The target was an ABM domain-containing protein from Chaetoceros.

Target sequence: MFRQALAKQGSRLSSSQKLSRFLSTKADYTCVHVFVSVKPGTEEAFKTASLANARSSALEPGIARFDVIQQIDDPSKFVLVEVYKNDDAPAAHKETEHYNTWRETVADMMAEPRSAIKYKNIFPETAEGWDYDKDKSLE

Starting binder: QTEEYFEKFKDDPDNFADYLYWKMKNGIKWTEEDFEVFLKHQDKFSEKGYKVLKEAYEEQKKQ

Here is the predicted structure of the unmutated complex.
Amino acid sequence: MFRQALAKQGSRLSSSQKLSRFLSTKADYTCVHVFVSVKPGTEEAFKTASLANARSSALEPGIARFDVIQQIDDPSKFVLVEVYKNDDAPAAHKETEHYNTWRETVADMMAEPRSAIKYKNIFPETAEGWDYDKDKSLE
Amino acid sequence: QTEEYFEKFKDDPDNFADYLYWKMKNGIKWTEEDFEVFLKHQDKFSEKGYKVLKEAYEEQKKQ
């Protein structure tokens, strides 16, 4: 009852709510592209391991999104799009069981060293534009 | 071929650690230059990561 009433009344914002929403929606994220090339014949095993890691990584409080994408004209090539909410989040990610399981599982699949390039978000400017809807997108 | 990766990553501790790990998993020996850069960046590695990579190098030297 109480929660339903609050949800139904949330369409307009007070001045305090507008300021809080403004401050909470601005994103200052570190976006990392991890470039991967896998050995011939390991593409499906890499996808399987990477999906398991991504599902768990997307639940980390310091991660806004964790996308796994495959190059269309060269299926041996992948990019992990890792978006971190703060400076401590990448280190926290590397301490997780799901990351370390992934790293060990895919180690023999790597045709070359993986590499990462870091970016700052310019667009979207807000957390709402980056963060997964964790109740919907991860299931 | 590995010289290209060394030059690309030598000033980037995270990517360099991945380069060294890749060499280890593929049975590729570290060069003296690889070890020198590894030591240069040792304070940037996790304790576990540093231990794994250092032990791999010491095993290489026995061969």

Nothing here was measured: every structure and every effect on binding came from computational prediction.

The first step made the swap A17D in the starting binder, which served as the template. Ala17, in the binder's second helix, had no lasting contact with the target. Engineered into the template, A17D was predicted to loosen binding. Asp17 only grazed the target's Arg103, and the binder moved, pulling its Tyr5 away from target Glu112 and its Trp22 away from Ala111. The new carboxylate apparently gained too little to offset those losses, and the swap was dropped.

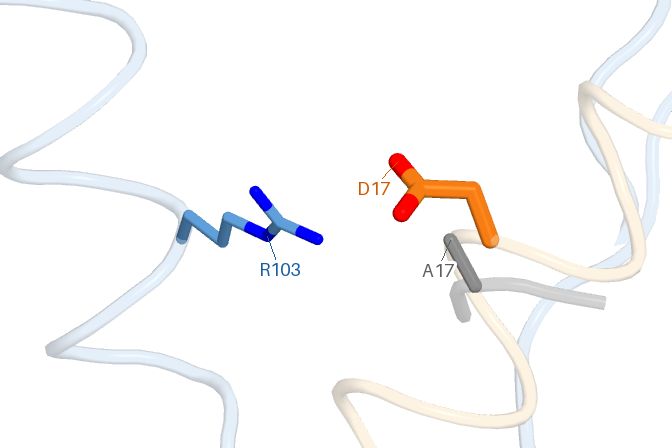
A17D beside target Arg103, with the old side chain in gray, the new one in orange and the target in blue. Each close-up shows one of several predicted models, with close polar atoms joined by dashes; the text goes by what most predictions agree on, which may be fewer bonds.

The next step was N15G/D18Y, both in the second helix. Binder Asn15 lay against target Ser115 and hydrogen-bonded to the backbone of Ala116, while binder Asp18 formed a salt bridge with target Arg114. Had these swaps been made, binding would probably have been compromised. Gly15 lost touch with the target, and Tyr18 rested on Arg114 without a charge to pair with it, although binder Tyr21 gained a hydrogen bond to target Arg103. The lost salt bridge or glycine's poor helix propensity could have been responsible. Neither swap was kept.

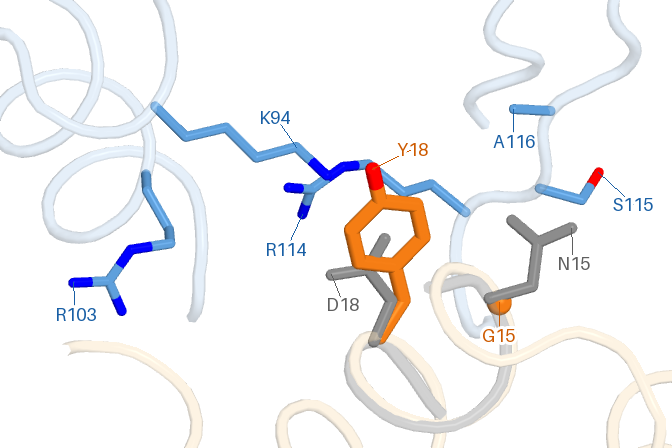
N15G/D18Y with target Lys94, Arg103, Arg114, Ser115 and Ala116.

N15S then changed only the asparagine that met the target strand at Ser115 and Ala116. Swapped into the template, it left predicted binding about the same. Ser15 made neither contact, while binder Lys48 settled against target Asn100 and binder Glu47 came near the like-charged target Glu95. The Asn15 contacts therefore seemed dispensable, or easily compensated. The template stayed as it was.

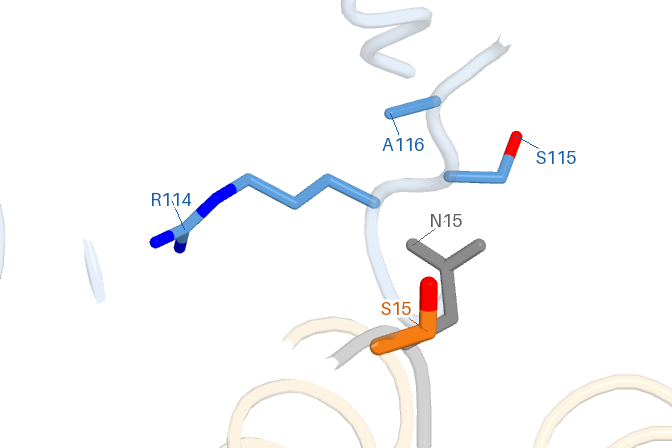
N15S near target Arg114, Ser115 and Ala116.

G49S/E55K changed the binder's fourth helix, where neither Gly49 nor Glu55 held any regular contact with the target. Engineered into the template, the pair tightened predicted binding. Ser49 hydrogen-bonded to target Arg103, while Lys55 remained out of contact. Nearby, binder Lys48 leaned on target Asn100, and binder Glu47 made a backbone hydrogen bond to target Glu95 despite their matching charges. Binder Asn15 slipped off target Ser115. A small hydroxyl anchoring this helix to Arg103 was a plausible explanation, though neither swap was tested alone. This design became the template.

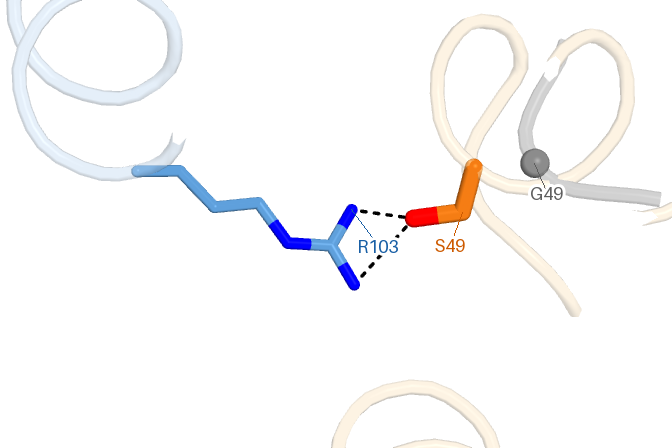
G49S with target Arg103.

A17D was tried on the new template, in which binder Ala17 brushed target Arg103. Had it been adopted, binding would probably have suffered. Asp17 formed salt bridges with target Lys94 and Arg103, plus a backbone hydrogen bond to Arg103. Binder Asp14 and Lys25 also paired with target Lys118 and Glu104, respectively, and binder Ser46 met Glu95, but binder Phe9 left target Pro113. Exposed salt bridges may have been worth less than that nonpolar contact, though the contacts gave no clear explanation. The swap was set aside.

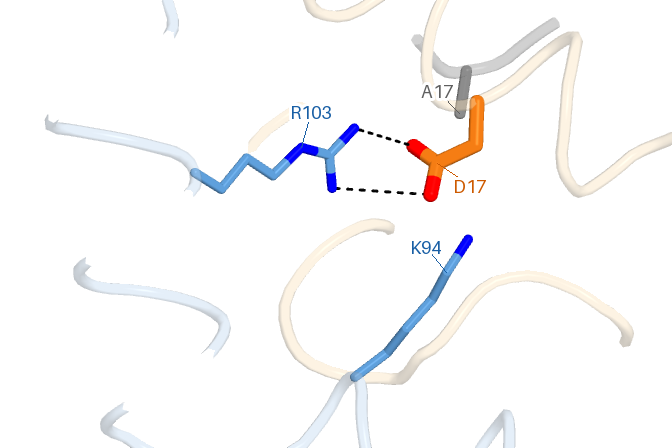
A17D with target Lys94 and Arg103.

K25F/S46Y followed. Binder Lys25, in the second helix, rested on target Ala107, and binder Ser46, in a loop, skimmed target Lys94 and Glu95. Swapped into the template, the pair did not appreciably alter predicted binding. Phe25 covered Ala107 and Asp108, and Tyr46 lay against Ala91 and Lys94. Binder Asn15 returned to target Ser115, but binder Asp14 lost its salt bridge to Lys94. Gains and losses may have cancelled, and the pair was not retained.

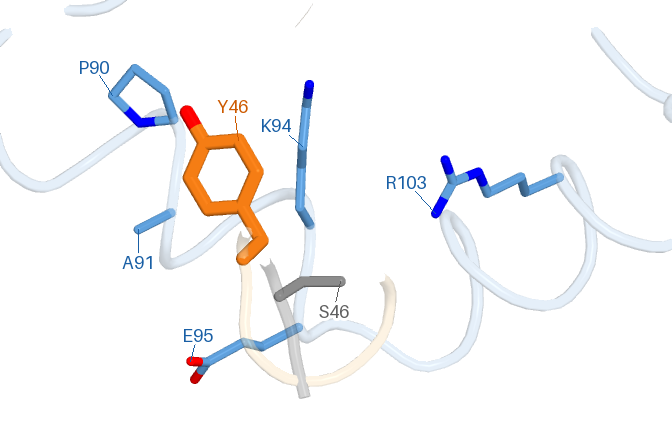
S46Y with target Pro90, Ala91, Lys94, Glu95 and Arg103.

F9Y/Y19M altered two aromatic residues. Phe9, in the binder's first helix, sat against target Pro113 and Ser115, and Tyr19, in the second, also touched Pro113. Engineered into the template, these swaps were predicted to weaken binding. Met19 still reached Pro113, but Tyr9 kept only Ser115, and binder Tyr5 lost its hold on target Glu112. The rings around the proline seemed sensitive to changes in shape, although the cost could not be assigned to either swap. Both were discarded.

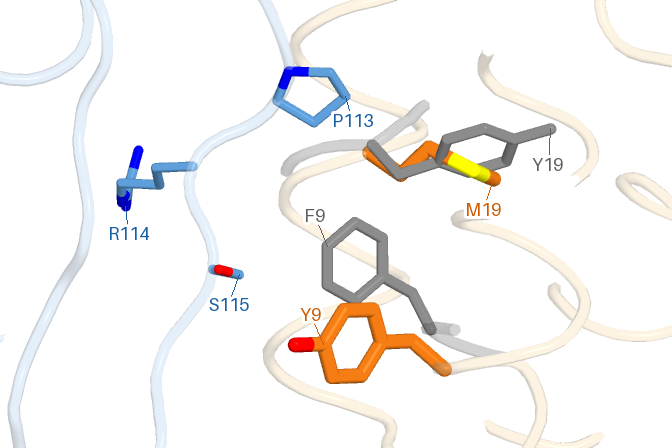
F9Y/Y19M with target Pro113, Arg114 and Ser115.

Y5F removed the hydroxyl from Tyr5, a first-helix binder residue that hydrogen-bonded to target Glu112 and lay across Glu112 and Pro113. Had this swap been made, binding would probably have been essentially untouched. Phe5 gave up the hydrogen bond but stayed against both residues, suggesting that the ring mattered more than the hydroxyl. The template kept its tyrosine.

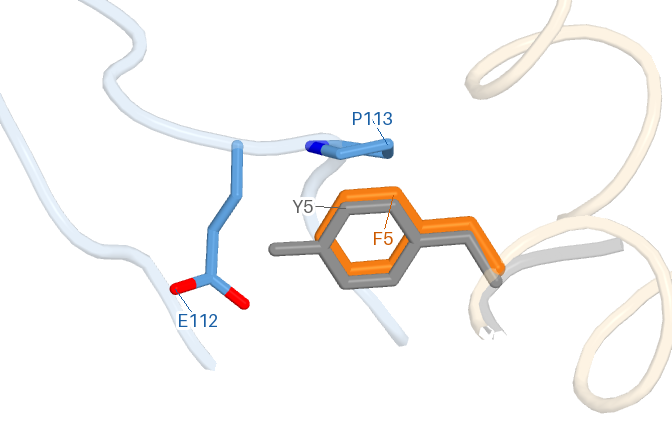
Y5F with target Glu112 and Pro113.

Y5F/K8S combined the same change at the Glu112 and Pro113 contact with a swap of binder Lys8, which only just reached target Ser115. Swapped into the template, the pair severely impaired predicted binding. The binder took up a different position, with Phe5 and Ser8 both off the target. Its Phe9 left Pro113 and its Asn15 lost the bond to Ala116. Binder Asp14 traded target Lys94 for Tyr99, while binder Asp12 picked up Lys94. Since Y5F alone was tolerated, K8S was implicated, at least alongside Phe5. The small contact of Lys8 did not explain so large an effect, but serine may have destabilized the first helix. The pair was rejected.

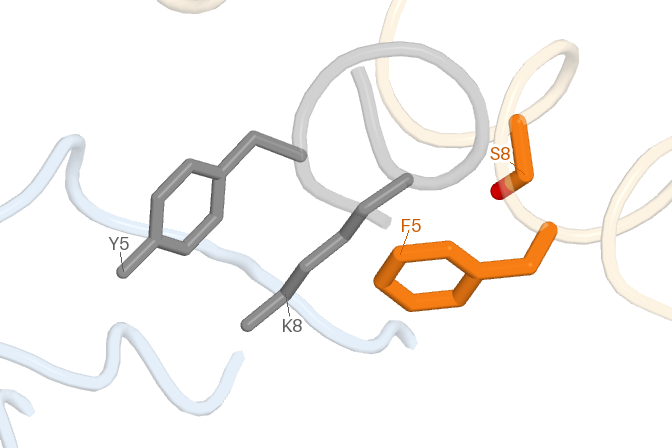
Y5F/K8S, with the old binder laid onto the new pose and no target residue close enough to draw.

N26Q lengthened binder Asn26, a second-helix residue hydrogen-bonded to Lys39 in a target loop. Engineered into the template, it strengthened predicted binding. Gln26 kept that bond, and binder Asp14 gained a salt bridge to target Lys118. The extra methylene may have let the amide reach Lys39 more comfortably, and glutamine generally suits a helix better than asparagine. This design became the template.

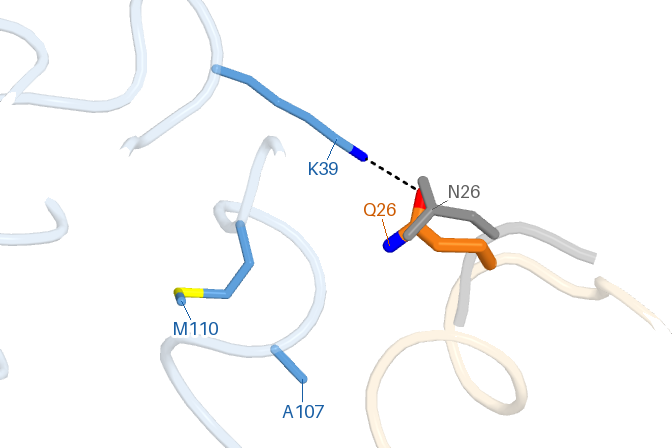
N26Q with target Lys39, Ala107 and Met110.

K25F was next tested alone, replacing the binder lysine that lay on target Ala107. Had it been introduced, binding would probably have changed little. Phe25 touched the same alanine and added nothing else. The lysine's hydrocarbon stem seemed to cover this small side chain as well as a ring did, and Lys25 stayed.

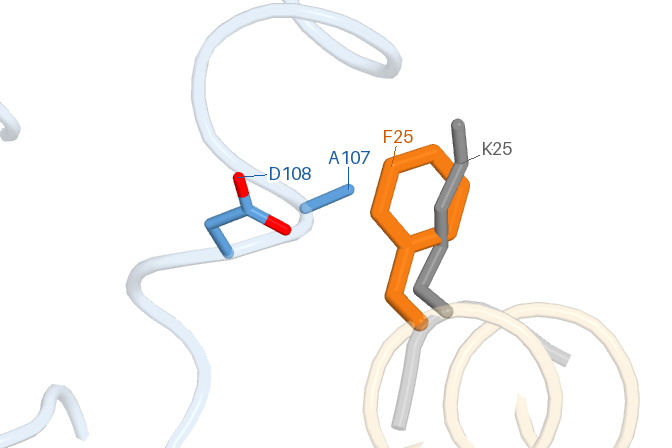
K25F with target Ala107 and Asp108.

N15Y/A17W/S46E changed three binder positions. Asn15 bonded to the backbone of target Ala116, Ala17 lightly touched Arg103, and Ser46 lightly touched Lys94 and Glu95. Swapped into the template, the set sharply reduced predicted binding. Tyr15 spread over target Arg114, Ser115 and Ala116, Trp17 merely grazed Arg103 and Ala107, and Glu46 sat near the like-charged Glu104. The binder was displaced: its Tyr5 left Glu112 for the backbone of Arg114, its Lys8 bonded to the backbone of Ala116, and its Asp12 replaced Asp14 at Lys94. Added bulk, charge repulsion or both could have driven the move. None of the swaps was kept.

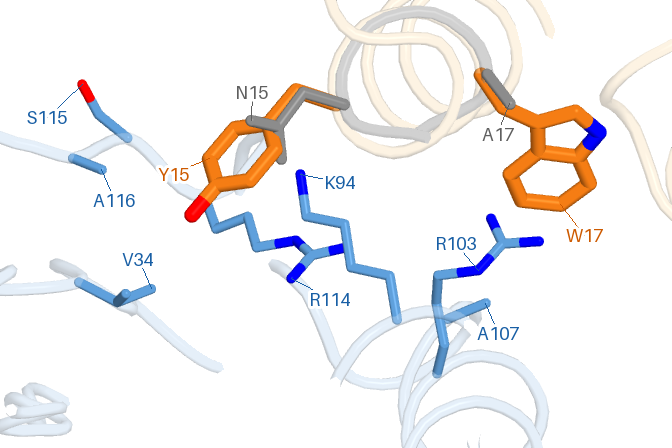
N15Y/A17W, with the old binder laid onto the new pose, near target Val34, Lys94, Arg103, Ala107, Arg114, Ser115 and Ala116.

Y21D replaced binder Tyr21, whose ring extended from the second helix onto Arg103 and Ala107 in a target helix. Engineered into the template, it greatly loosened predicted binding. Asp21 formed a salt bridge with Arg103, but binder Asp18 lost its own bridge to that arginine, and binder Lys25 came close to the arginine's positive charge. The links from binder Asp14 to target Lys94 and from binder Glu47 to target Glu95 also broke. A short carboxylate apparently could not replace the ring's broad surface, and Tyr21 was retained.

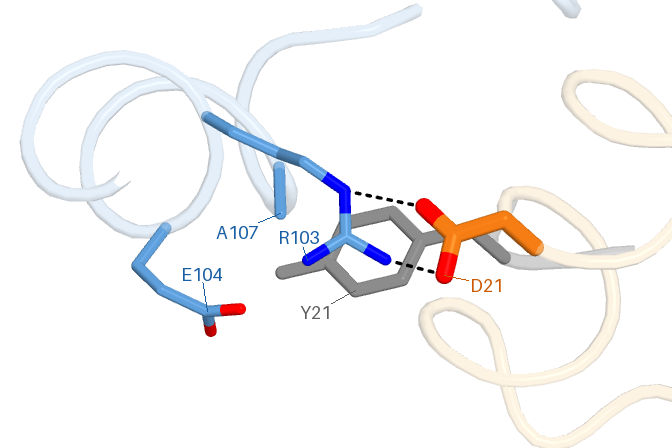
Y21D with target Arg103, Glu104 and Ala107.

Y19Q changed the binder tyrosine that rested on target Pro113. Had this swap been made, binding would probably have been badly compromised. The variant could not be placed reliably on the target, so no new contacts could be read. A flexible polar side chain likely made a poor partner for proline, and Tyr19 may also have supported the binder's own fold. The swap was dropped.

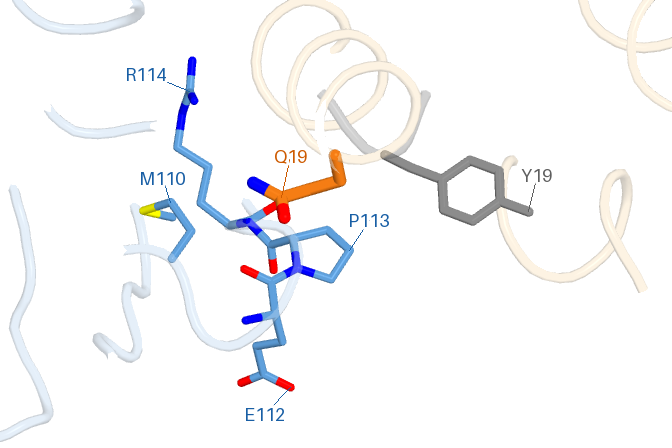
Y19Q, with the variant laid onto the earlier design's pose, near target Met110, Glu112, Pro113 and Arg114.

E47R reversed the charge of binder Glu47, which made a backbone hydrogen bond to target Glu95 while placing one acid near another. Swapped into the template, it had little effect on predicted binding. Arg47 kept the bond and lay against Glu95, but binder Asp14 lost target Lys118 and binder Gln26 lost target Lys39. Any relief from repulsion may have been offset by these losses. The template was unchanged.

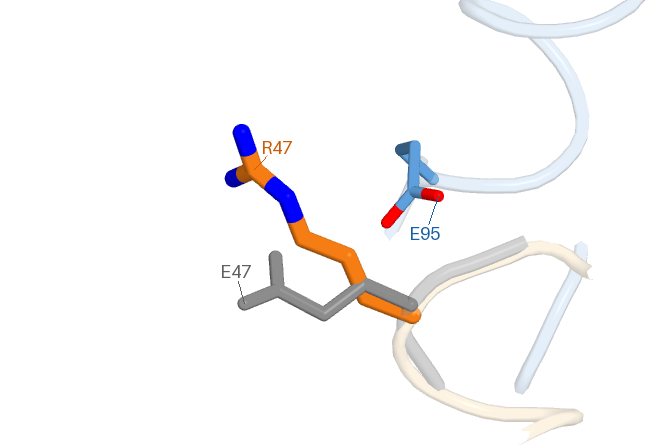
E47R with target Glu95.

A17D/E47K/Y50R revisited binder Ala17, in faint contact with target Arg103, and binder Glu47, beside target Glu95. It also changed Tyr50, a fourth-helix binder residue with no consistent target contact. Engineered into the template, the set tightened predicted binding. Asp17 formed a salt bridge with Arg103, Lys47 kept the backbone bond to Glu95 without the repulsion, and binder Lys48 gained a salt bridge to target Glu104. Arg50 did not engage the target. Better overall charge matching was a likely reason, but no single swap could be credited: A17D alone had hurt earlier templates, and a positive charge at 47 had been neutral. All three were carried forward.

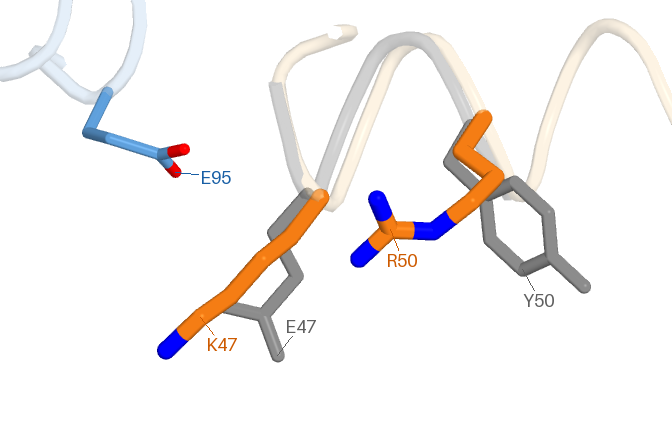
E47K/Y50R with target Glu95.

This design was the best overall, carrying A17D/N26Q/E47K/G49S/Y50R/E55K. Its modelled interface was confident, and it was predicted to bind far better than the starting binder.

Final binder: QTEEYFEKFKDDPDNFDDYLYWKMKQGIKWTEEDFEVFLKHQDKFSKKSRKVLKKAYEEQKKQ

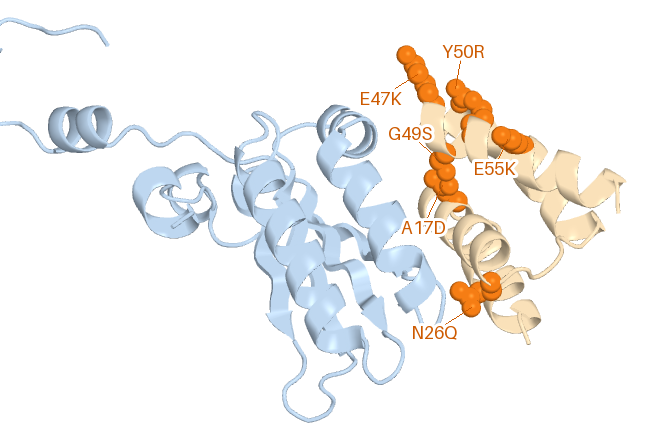
The final complex, with the target in pale blue, the binder in pale orange and side chains that differ from the start as orange spheres.

The predictions favored a binder that surrounded the target loop from Met110 to Pro113 with aromatic rings: Tyr or Phe at binder position 5, Phe9, Tyr19 and Trp22. The tryptophan, never varied, also hydrogen-bonded to the Met110 backbone. Binder Tyr21 supplied another important ring against target Arg103, while either Lys or Phe at 25 served for target Ala107.

Around these rings, the favored design matched the target's charges. Binder Asp14 faced target Lys94 and Lys118, Asp17 and Asp18 faced Arg103, and Asp18 also reached Arg114. Glutamine was preferred to asparagine at 26, opposite target Lys39. In the binder's fourth helix, Ser49 bonded to Arg103, and lysines at 47 and 48 sat by the acidic Glu95 and Glu104, though these features were favored only as parts of combinations.

The predictions argued against small or polar replacements for the rings at 19 and 21, against shortening Lys8 alongside Y5F, and against combining bulky residues at 15 and 17 with an acid at 46. A new salt bridge was no guarantee of better predicted binding, and designs that disturbed the binder's hold on target Glu112 and Pro113 generally fared worse.